The target is the repressor of RNA polymerase III transcription from Cryptosporidium.

Target sequence: MRFLEHSGLNRLSVLLSNLDVGDRILNGRIELFTCSEKVVEECDLSERVDREVCVSPQWISNSPIGPVQRQDVRELLVNLISTMNQCFPDYEFSLIKPDNLFKEKSFSIVYNNINYHLSSIVERIYPSFLLELWENIRDAVEIKYTEIYSYRLMGNDELSPFLDDGSLFSFDYFFYDTKSQKILFFACTTKSKLNIGFTDNGLDSSEESIDDNEIGSE

Starting minibinder: RRTTRGWRRVYDGQEYYVVSLYNADNQLVAGALYRKEGDIIELVNSYADDDLAEFRAAADAILAAR

This is the structural model for those sequences.
């Protein structure tokens, strides 16, 4: 699985970085990958998944994306986990249970949910954001051949980049174009400013970098 | 590994935020420029591809200010 540069998605990603929306901070990412080329990391992950199916009855009994005994379901699982490992390298997603991954019912539901959460936040700063978002998503993937997946935590059993102290909402969608073998990953979270202790560090008049905020943006 | 970096400067009496996106090879691939007045943040412009030269010029001017 290899990252694909896309200028329109890069422009949207920089607009979603640490966006102050009044009472909260938005942080989002939108990234495109090809899974048509096999890499060593995917082979290693595939072997690990095959072992887990053999030794973990929990993987067999609860897999919302399909029965893990099927090779196509295991390949899908490898692609979704590999995407998350590239986006959040500080988290160990190779131990993700299949019961945290879901197939979304339709494009319309995902489209409406994304627009609902973002329209009042981003359109104040950039009125054309949602128009350009969907134009660039349609440029990156063919919706006709696209299956949409999401990652959902069931409780606080694991560390997650989506459930942090002060988080108000999050979403994470995988737009999987099965024809072109591309995955567009779109994830957003918002944090309440009320849970942030005020200090003199962070953004001030100095030439300080804000690279400390990058842990969640990679 | 892609990285986002941000800077705050006062330039020409106004508060600016410069946000840059770098690819895994540490090459600039996108940028945004914001201006803040009080509690209001306005997008001045966003940049990718062919207009990255404009971003570099604007960002260099703002970041050179003290």
């Amino acid at each position: 699985m290899r990252f694909l540069e896309h200028s329109g998605l890069n422009r949207l990603s920089v607009l979603l970085s640490n966006l102050d929306v009044g009472d909260r901070i938005l942080n989002g990412r939108i990234e495109l990958f090809t899974c048509s080329e096999k890499v060593v990391e995917e082979c290693d992950l595939s072997e690990r998944v095959d072992r887990e199916v053999c030794v973990s009855p929990q993987w067999i009994s609860n897999s919302p994306i399909g029965p893990v005994q099927r090779q196509d379901v295991r390949e899908l699982l490898v692609n979704l986990i590999s995407t998350m490992n590239q986006c959040f390298p500080d988290y160990e997603f190779s131990l993700i249970k299949p019961d945290n991954l879901f197939k979304e019912k339709s494009f319309s539901i995902v489209y409406n949910n994304i627009n609902y959460h973002l329209s009042s936040i981003v359109e104040r700063i950039y009125p054309s954001f949602l128009l350009e978002l969907w134009e660039n998503i349609r440029d990156a993937v063919e919706i006709k051949y696209t299956e949409i997946y999401s990652y959902r935590l069931m409780g606080n059993d694991e560390l997650s980049p989506f459930l942090d102290d002060g988080s108000l909402f999050s979403f994470d969608y995988f737009f999987y174009d099965t024809k072109s073998q591309k995955i567009l990953f779109f994830a957003c979270t918002t944090k309440s400013k009320l849970n942030i202790g005020f200090t003199d560090n962070g953004l001030d008049s100095s030439e300080e970098s804000i690279d400390d905020n990058e842990i969640g943006s990679e | 590994r892609r990285t986002t970096r941000g800077w705050r400067r006062v330039y020409d009496g106004q508060e600016y935020y410069v946000v840059s996106l770098y690819n895994a090879d540490n090459q600039l691939v996108a940028g945004a420029l914001y201006r803040k007045e009080g509690d209001i943040i306005e997008l001045v412009n966003s940049y990718a591809d062919d207009d990255l030269a404009e971003f570099r010029a604007a960002a260099d001017a703002i970041l050179a200010a003290r």

All structures and binding outcomes below were predicted by computation, not measured.

### Candidate 1: Arg5Ala and Leu43Phe

Modeling suggested that, with Arg5Ala and Leu43Phe, the binder lost much of its starting affinity. In its first strand, Arg5 had formed a salt bridge with target Asp211, while Leu43, in the fourth, had rested against target Leu15 and Tyr126. The variant could not be placed reliably, and either the lost charge or the bulkier ring could have been responsible.

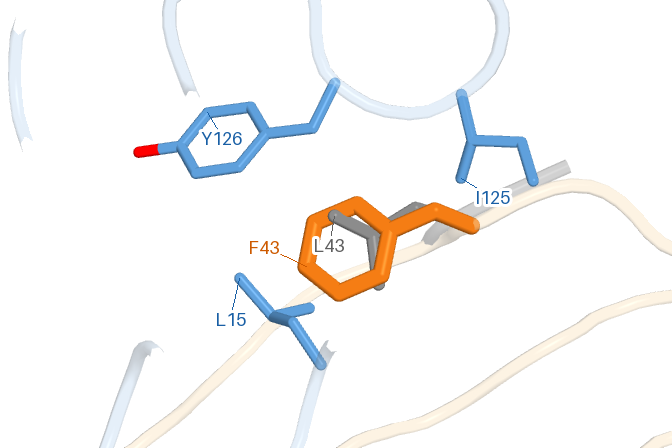
Leu43Phe overlaid on the earlier pose, with the old side chain gray, the new one orange and target Leu15, Ile125 and Tyr126 blue. The close-ups each come from a single predicted structure, whose polar contacts are dashed; the text goes by what most predictions agree on, which may be fewer bonds.

### Candidate 2: Asp49Thr and Asp51Ser

Carrying Asp49Thr and Asp51Ser, the design was predicted to be a far weaker binder than the start. Loop residue Asp49 had hydrogen-bonded to target Ser7, and Asp51, in the binder's helix, had paired with target Arg11. No dependable complex emerged. Removing both carboxylates plausibly cost polar attraction, though their shares could not be separated.

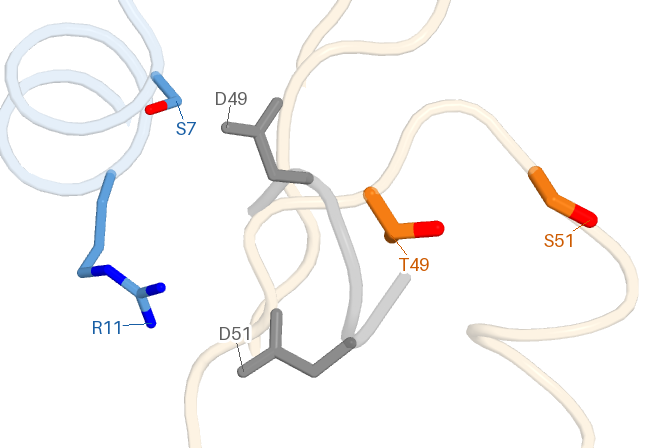
Asp49Thr and Asp51Ser overlaid on the earlier pose, beside target Ser7 and Arg11.

### Candidate 3: Ala48Asn

Computed affinity following Ala48Asn turned out lower than that of the start. This loop alanine had nestled against target Ser7 and Arg11, and with asparagine the binder's placement became uncertain. A methyl group probably suited that spot on the target helix better than a larger, polar amide.

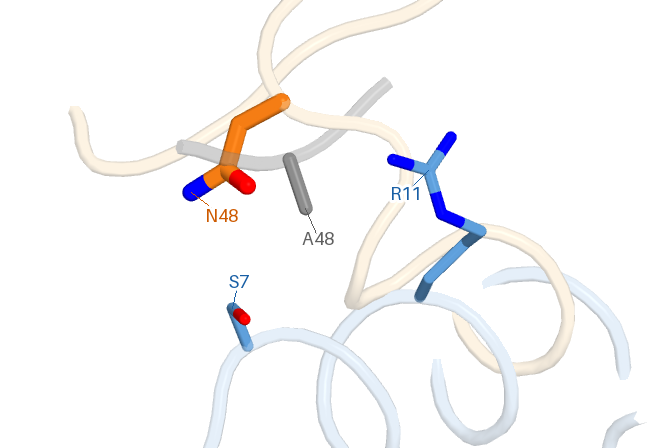
Ala48Asn overlaid on the earlier pose, beside target Ser7 and Arg11.

### Candidate 4: Gly6Met and Tyr47Lys

With the start as the baseline, Gly6Met and Tyr47Lys sharply lowered predicted affinity. Both strand residues had been peripheral, Gly6 grazing target residues 208 to 210 and Tyr47 grazing target Arg11. Such light contacts explained little, and the variant gave no trustworthy pose. Added bulk at position 6 or positive charge near the arginine may have hurt.

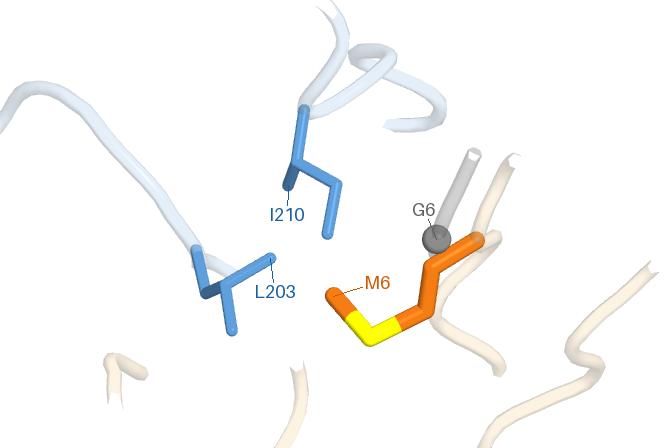
Gly6Met overlaid on the earlier pose, near target Leu203 and Ile210.

### Candidate 5: Thr4Ile and Arg5Ser

If Thr4Ile and Arg5Ser went ahead, the start was expected to remain by far the better binder. In the first strand, Thr4 had only brushed target Ser17 and Asp211, whereas Arg5 had made a salt bridge to the latter. As in candidate 1, removing that arginine coincided with an unresolved complex, but neither candidate changed it alone.

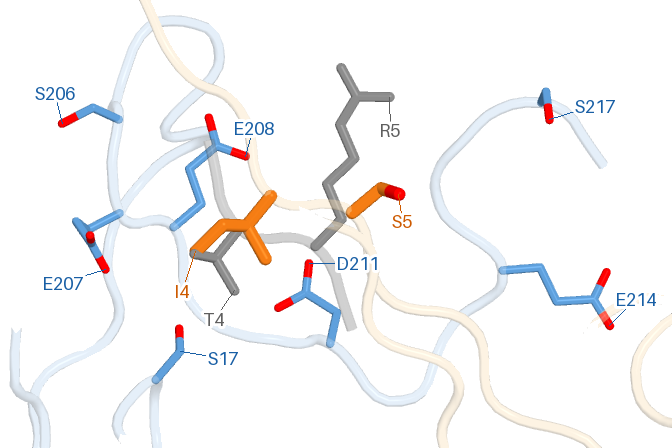
Thr4Ile and Arg5Ser, with target residues including Ser17, Glu208 and Asp211.

### Candidate 6: Ser46Asn and Ala48Leu

The binder bearing Ser46Asn and Ala48Leu was predicted to stick far worse than the start, which remained the best design so far. Ser46, in the fourth strand, had hydrogen-bonded to target Arg11 and touched target Leu15. No reliable pose was found. Leucine may have crowded the site of Ala48, consistent with candidate 3, although Asn46 could also have contributed.

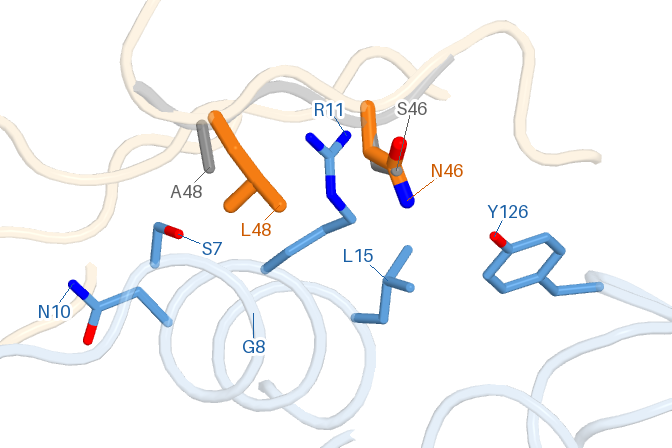
Ser46Asn and Ala48Leu overlaid on the earlier pose, near target Ser7, Arg11, Leu15 and Tyr126.

### Candidate 7: Ser46Leu

Modeling suggested that, upon Ser46Leu, the binder gained a great deal of affinity. Leucine gave up serine's side-chain hydrogen bond to target Arg11, but kept the backbone bond and the contacts with target Arg11 and Leu15, and also reached target Tyr126. Binder Leu43 lost its contact with target Leu15. Covering this hydrophobic patch was apparently worth more than the polar bond, and Leu46 was carried forward.

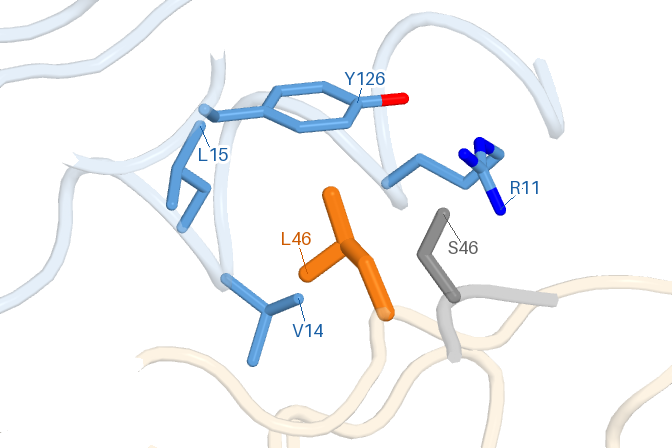
Ser46Leu among target Arg11, Val14, Leu15 and Tyr126.

### Candidate 8: Ser20Asn and Val29Lys

With Ser20Asn and Val29Lys, the binder was modelled as weaker than the best design so far, candidate 7. Position 20, in the second strand, lost its faint contact with target Val14. In the third strand, Val29 had leaned on target Asn10, whereas lysine met target Glu5. The binder shifted and Leu43 gained target Ile125, but Leu46 lost its backbone bond to target Arg11, possibly a poor trade.

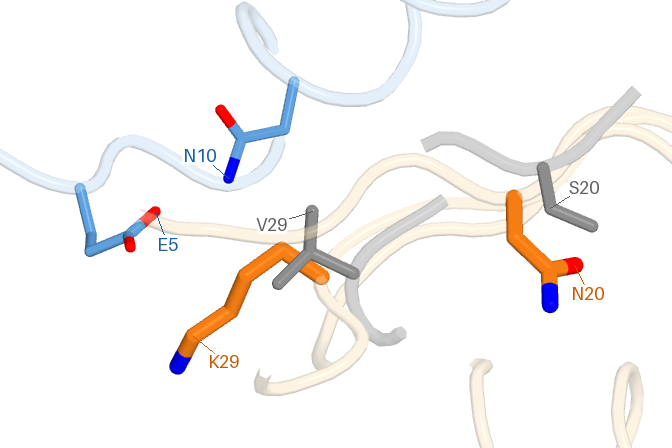
Val29Lys and Ser20Asn, with target Glu5 and Asn10.

### Candidate 9: Asn23Asp and Asp49Thr

Predicted affinity after Asn23Asp and Asp49Thr came out far below that of candidate 7. Asn23 had skimmed target Glu5, and Asp49 had hydrogen-bonded to target Ser7. The binder docked differently, with neither loop position holding a steady contact. Repulsion between Asp23 and the target glutamate, or loss of the serine bond, could account for this.

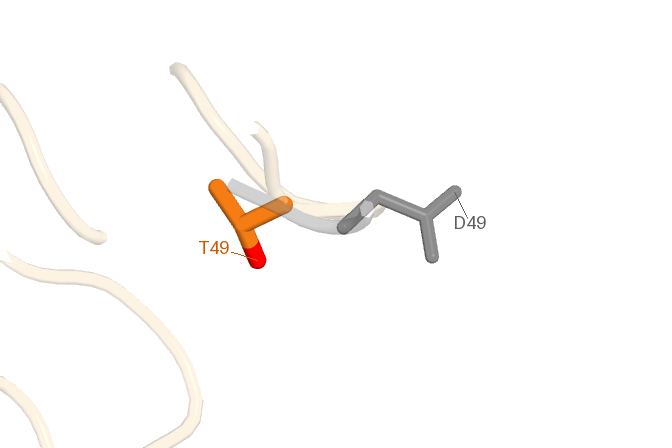
Asp49Thr, with the old binder overlaid on the new pose and no target residue near enough to draw.

### Candidate 10: Gly6Ser

Against candidate 7, Gly6Ser greatly lowered computed affinity. This first-strand glycine had made only glancing contact with target Asp211 and Ile215, yet the variant had no convincing placement. The contacts did not explain it. Together with candidate 4, the result suggested a need for glycine's small size or backbone freedom.

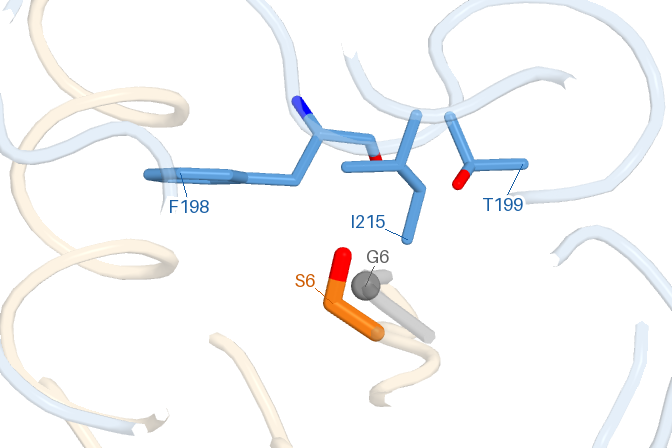
Gly6Ser overlaid on the earlier pose, near target Phe198, Thr199 and Ile215.

### Candidate 11: Trp7Asn and Asp49Ser

Were Trp7Asn and Asp49Ser adopted, candidate 7 was expected to stay much the better binder. First-strand Trp7 had lightly touched target Glu208 and Ser209. In a different binding arrangement, Asn7 lay against target Ser205, while position 49 lost its hold on target Ser7. Every removal of Asp49 had fared badly, though always alongside another replacement.

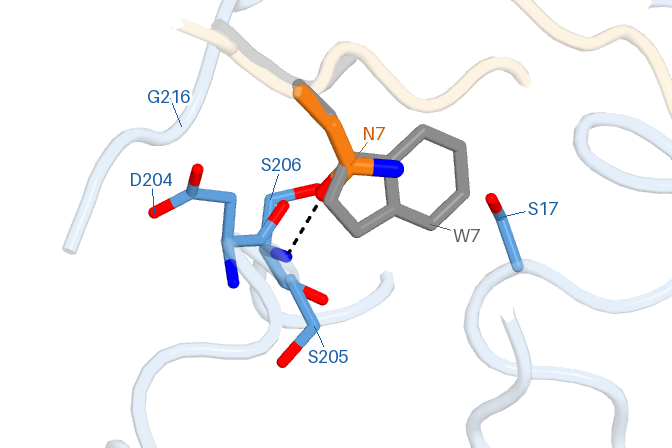
Trp7Asn, with the old binder overlaid on the new pose near target Asp204, Ser205 and Ser206.

### Candidate 12: Tyr17Glu and Val19Lys

Bearing Tyr17Glu and Val19Lys, the binder was predicted to stick better than candidate 7. Both sat in the second strand, where position 17 had no stable target contact before or after. Val19 had simply rested on target Val14. With a shift in pose, Lys19 hydrogen-bonded to the backbone of target Val14, Leu15 and Ser17.

Lysine's ammonium group suits the exposed carbonyls at the end of a helix, which offered a likely explanation, although this pair alone could not assign credit. Both replacements were carried forward.

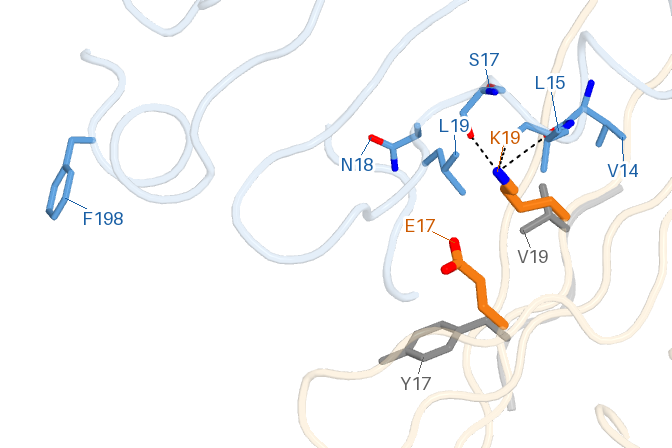
Val19Lys and Tyr17Glu, with target residues including Val14, Leu15 and Ser17.

### Candidate 13: Tyr34Leu

Modeling indicated that, upon Tyr34Leu, the binder lost much of the affinity of candidate 12. From the third strand, Tyr34 had covered target Leu15 and Leu19 and hydrogen-bonded to the former's backbone. The variant could not be docked with confidence, perhaps because leucine, though hydrophobic, lacked both the reach and the hydroxyl.

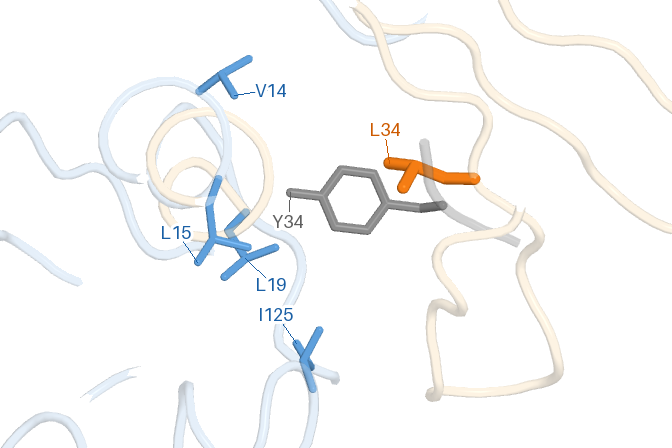
Tyr34Leu overlaid on the earlier pose, near target Val14, Leu15, Leu19 and Ile125.

### Candidate 14: Ala30Phe

Carrying Ala30Phe, the design was predicted to bind far more weakly than candidate 12. Ala30, in the third strand, had sat against Asn10 and Val14 of the target helix. No credible complex was obtained with phenylalanine, probably because sheet and helix approached too closely there to admit a ring.

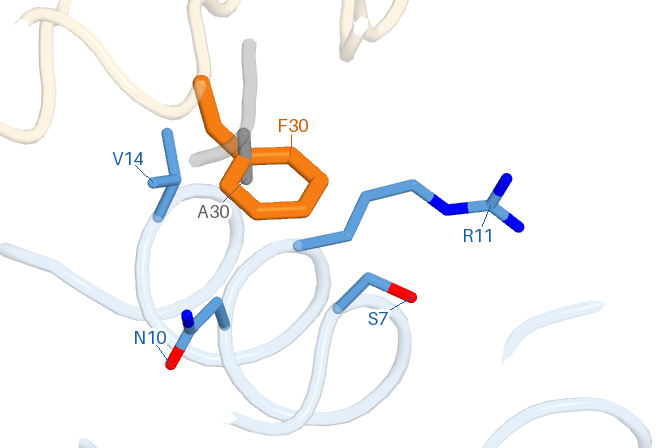
Ala30Phe beside target Ser7, Asn10, Arg11 and Val14.

### Candidate 15: Lys19Val

Modelled affinity following Lys19Val turned out far lower than that of candidate 12. Valine could not supply lysine's hydrogen bonds to the backbone of target Val14, Leu15 and Ser17, and the pose became uncertain. Because binder Glu17 stayed in place, this reversal isolated the lysine and showed that the design depended on it.

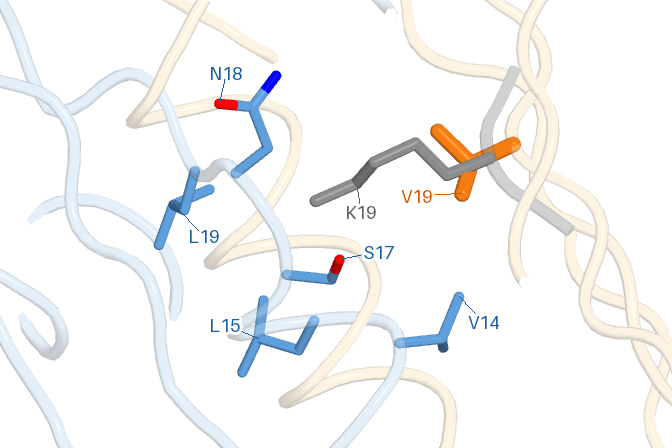
Lys19Val overlaid on the earlier pose, near target Val14, Leu15 and Ser17.

### Candidate 16: Tyr34Phe

Relative to candidate 12, Tyr34Phe steeply lowered predicted affinity. Phenylalanine kept the ring that had lain against target Leu15 and Leu19, removing only the hydroxyl, yet no secure pose remained. Read with candidate 13, this pointed to the hydrogen bond to the target Leu15 backbone as an important part of tyrosine's role.

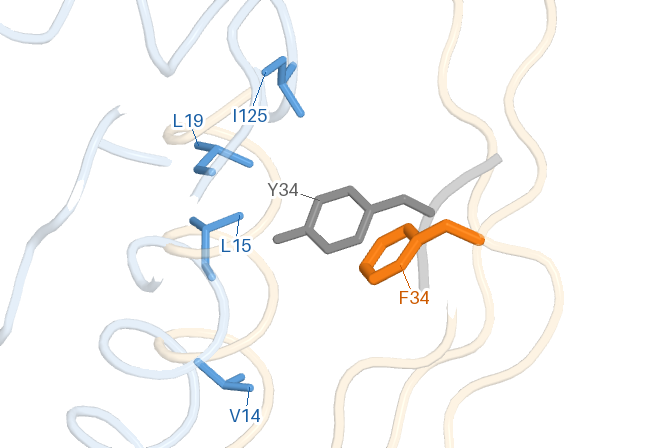
Tyr34Phe overlaid on the earlier pose, near target Val14, Leu15, Leu19 and Ile125.

### Candidate 17: Thr4Ile and Lys19Glu

If Thr4Ile and Lys19Glu went ahead, the best design so far was expected to be roughly matched. Thr4 had hydrogen-bonded to target Ser17. In a shifted pose, Ile4 contacted target Val14, Ser17 and Ile215 and made a main-chain hydrogen bond with target Asn213. Glu19 only grazed target Val14, Ser17 and Asn18. Binder Leu46 also gained contact with target Arg11, while Asn23 lost its bond to target Glu5.

The new contacts may have offset losing lysine's bonds, but neither replacement was tested alone. Candidate 12 was retained.

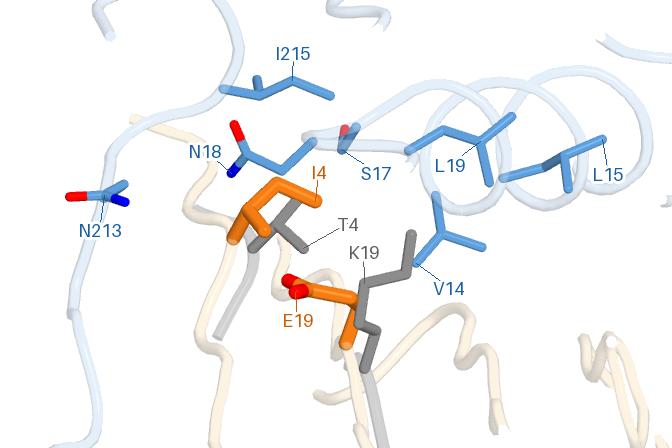
Thr4Ile and Lys19Glu, with target residues including Val14, Ser17, Asn213 and Ile215.

### Candidate 18: Ala30Leu

The binder bearing Ala30Leu was computed to stick far worse than candidate 12. Leucine kept alanine's contacts with target Asn10 and Val14 and added target Arg11, but the binder moved. Its Lys19, Ile41 and Leu46 gained contacts, while Asn23, Val29 and Ala32 lost theirs with target Glu5, Asn10 and Val14, respectively. As with phenylalanine, extra bulk seemed to disturb a close fit.

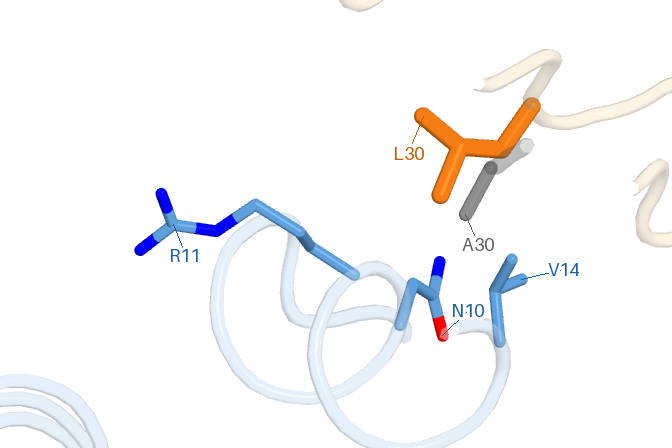
Ala30Leu beside target Asn10, Arg11 and Val14.

### The final design and what the target favors

Candidate 12 was the best overall, carrying Tyr17Glu, Val19Lys and Ser46Leu, and was predicted to bind far better than the start.

Final sequence: RRTTRGWRRVYDGQEYEVKSLYNADNQLVAGALYRKEGDIIELVNLYADDDLAEFRAAADAILAAR

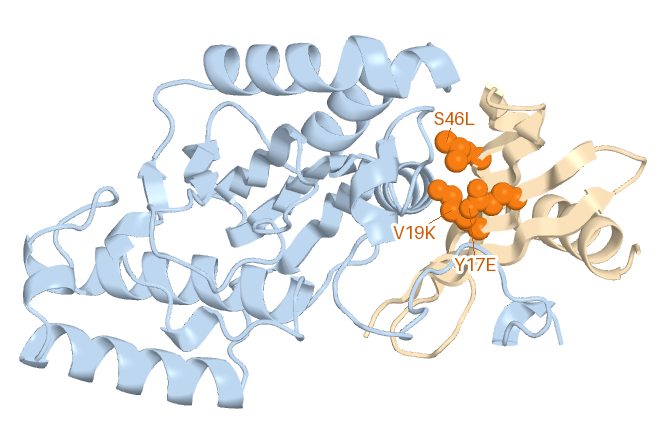
The final complex, with the target pale blue, the binder pale orange and side chains that differ from the start as orange spheres.

The predictions favored a binder sheet fitted closely against the target helix from Ser7 to Leu15. On the binder, that meant hydrophobic leucine at 46, alongside Leu43, covering target Leu15 and Tyr126. It also meant hydrogen-bond donors reaching the target backbone at the helix end: tyrosine at 34 and lysine at 19, although Glu19 paired with Ile4 did about as well. Small residues were preferred at the remaining sensitive sites, namely alanine at 30 and 48 and glycine at 6.

The models argued against enlarging those small residues, removing the Tyr34 hydroxyl or returning position 19 to valine. They also leaned toward keeping Asp49 facing target Ser7 and retaining Arg5, though that evidence came only from paired replacements.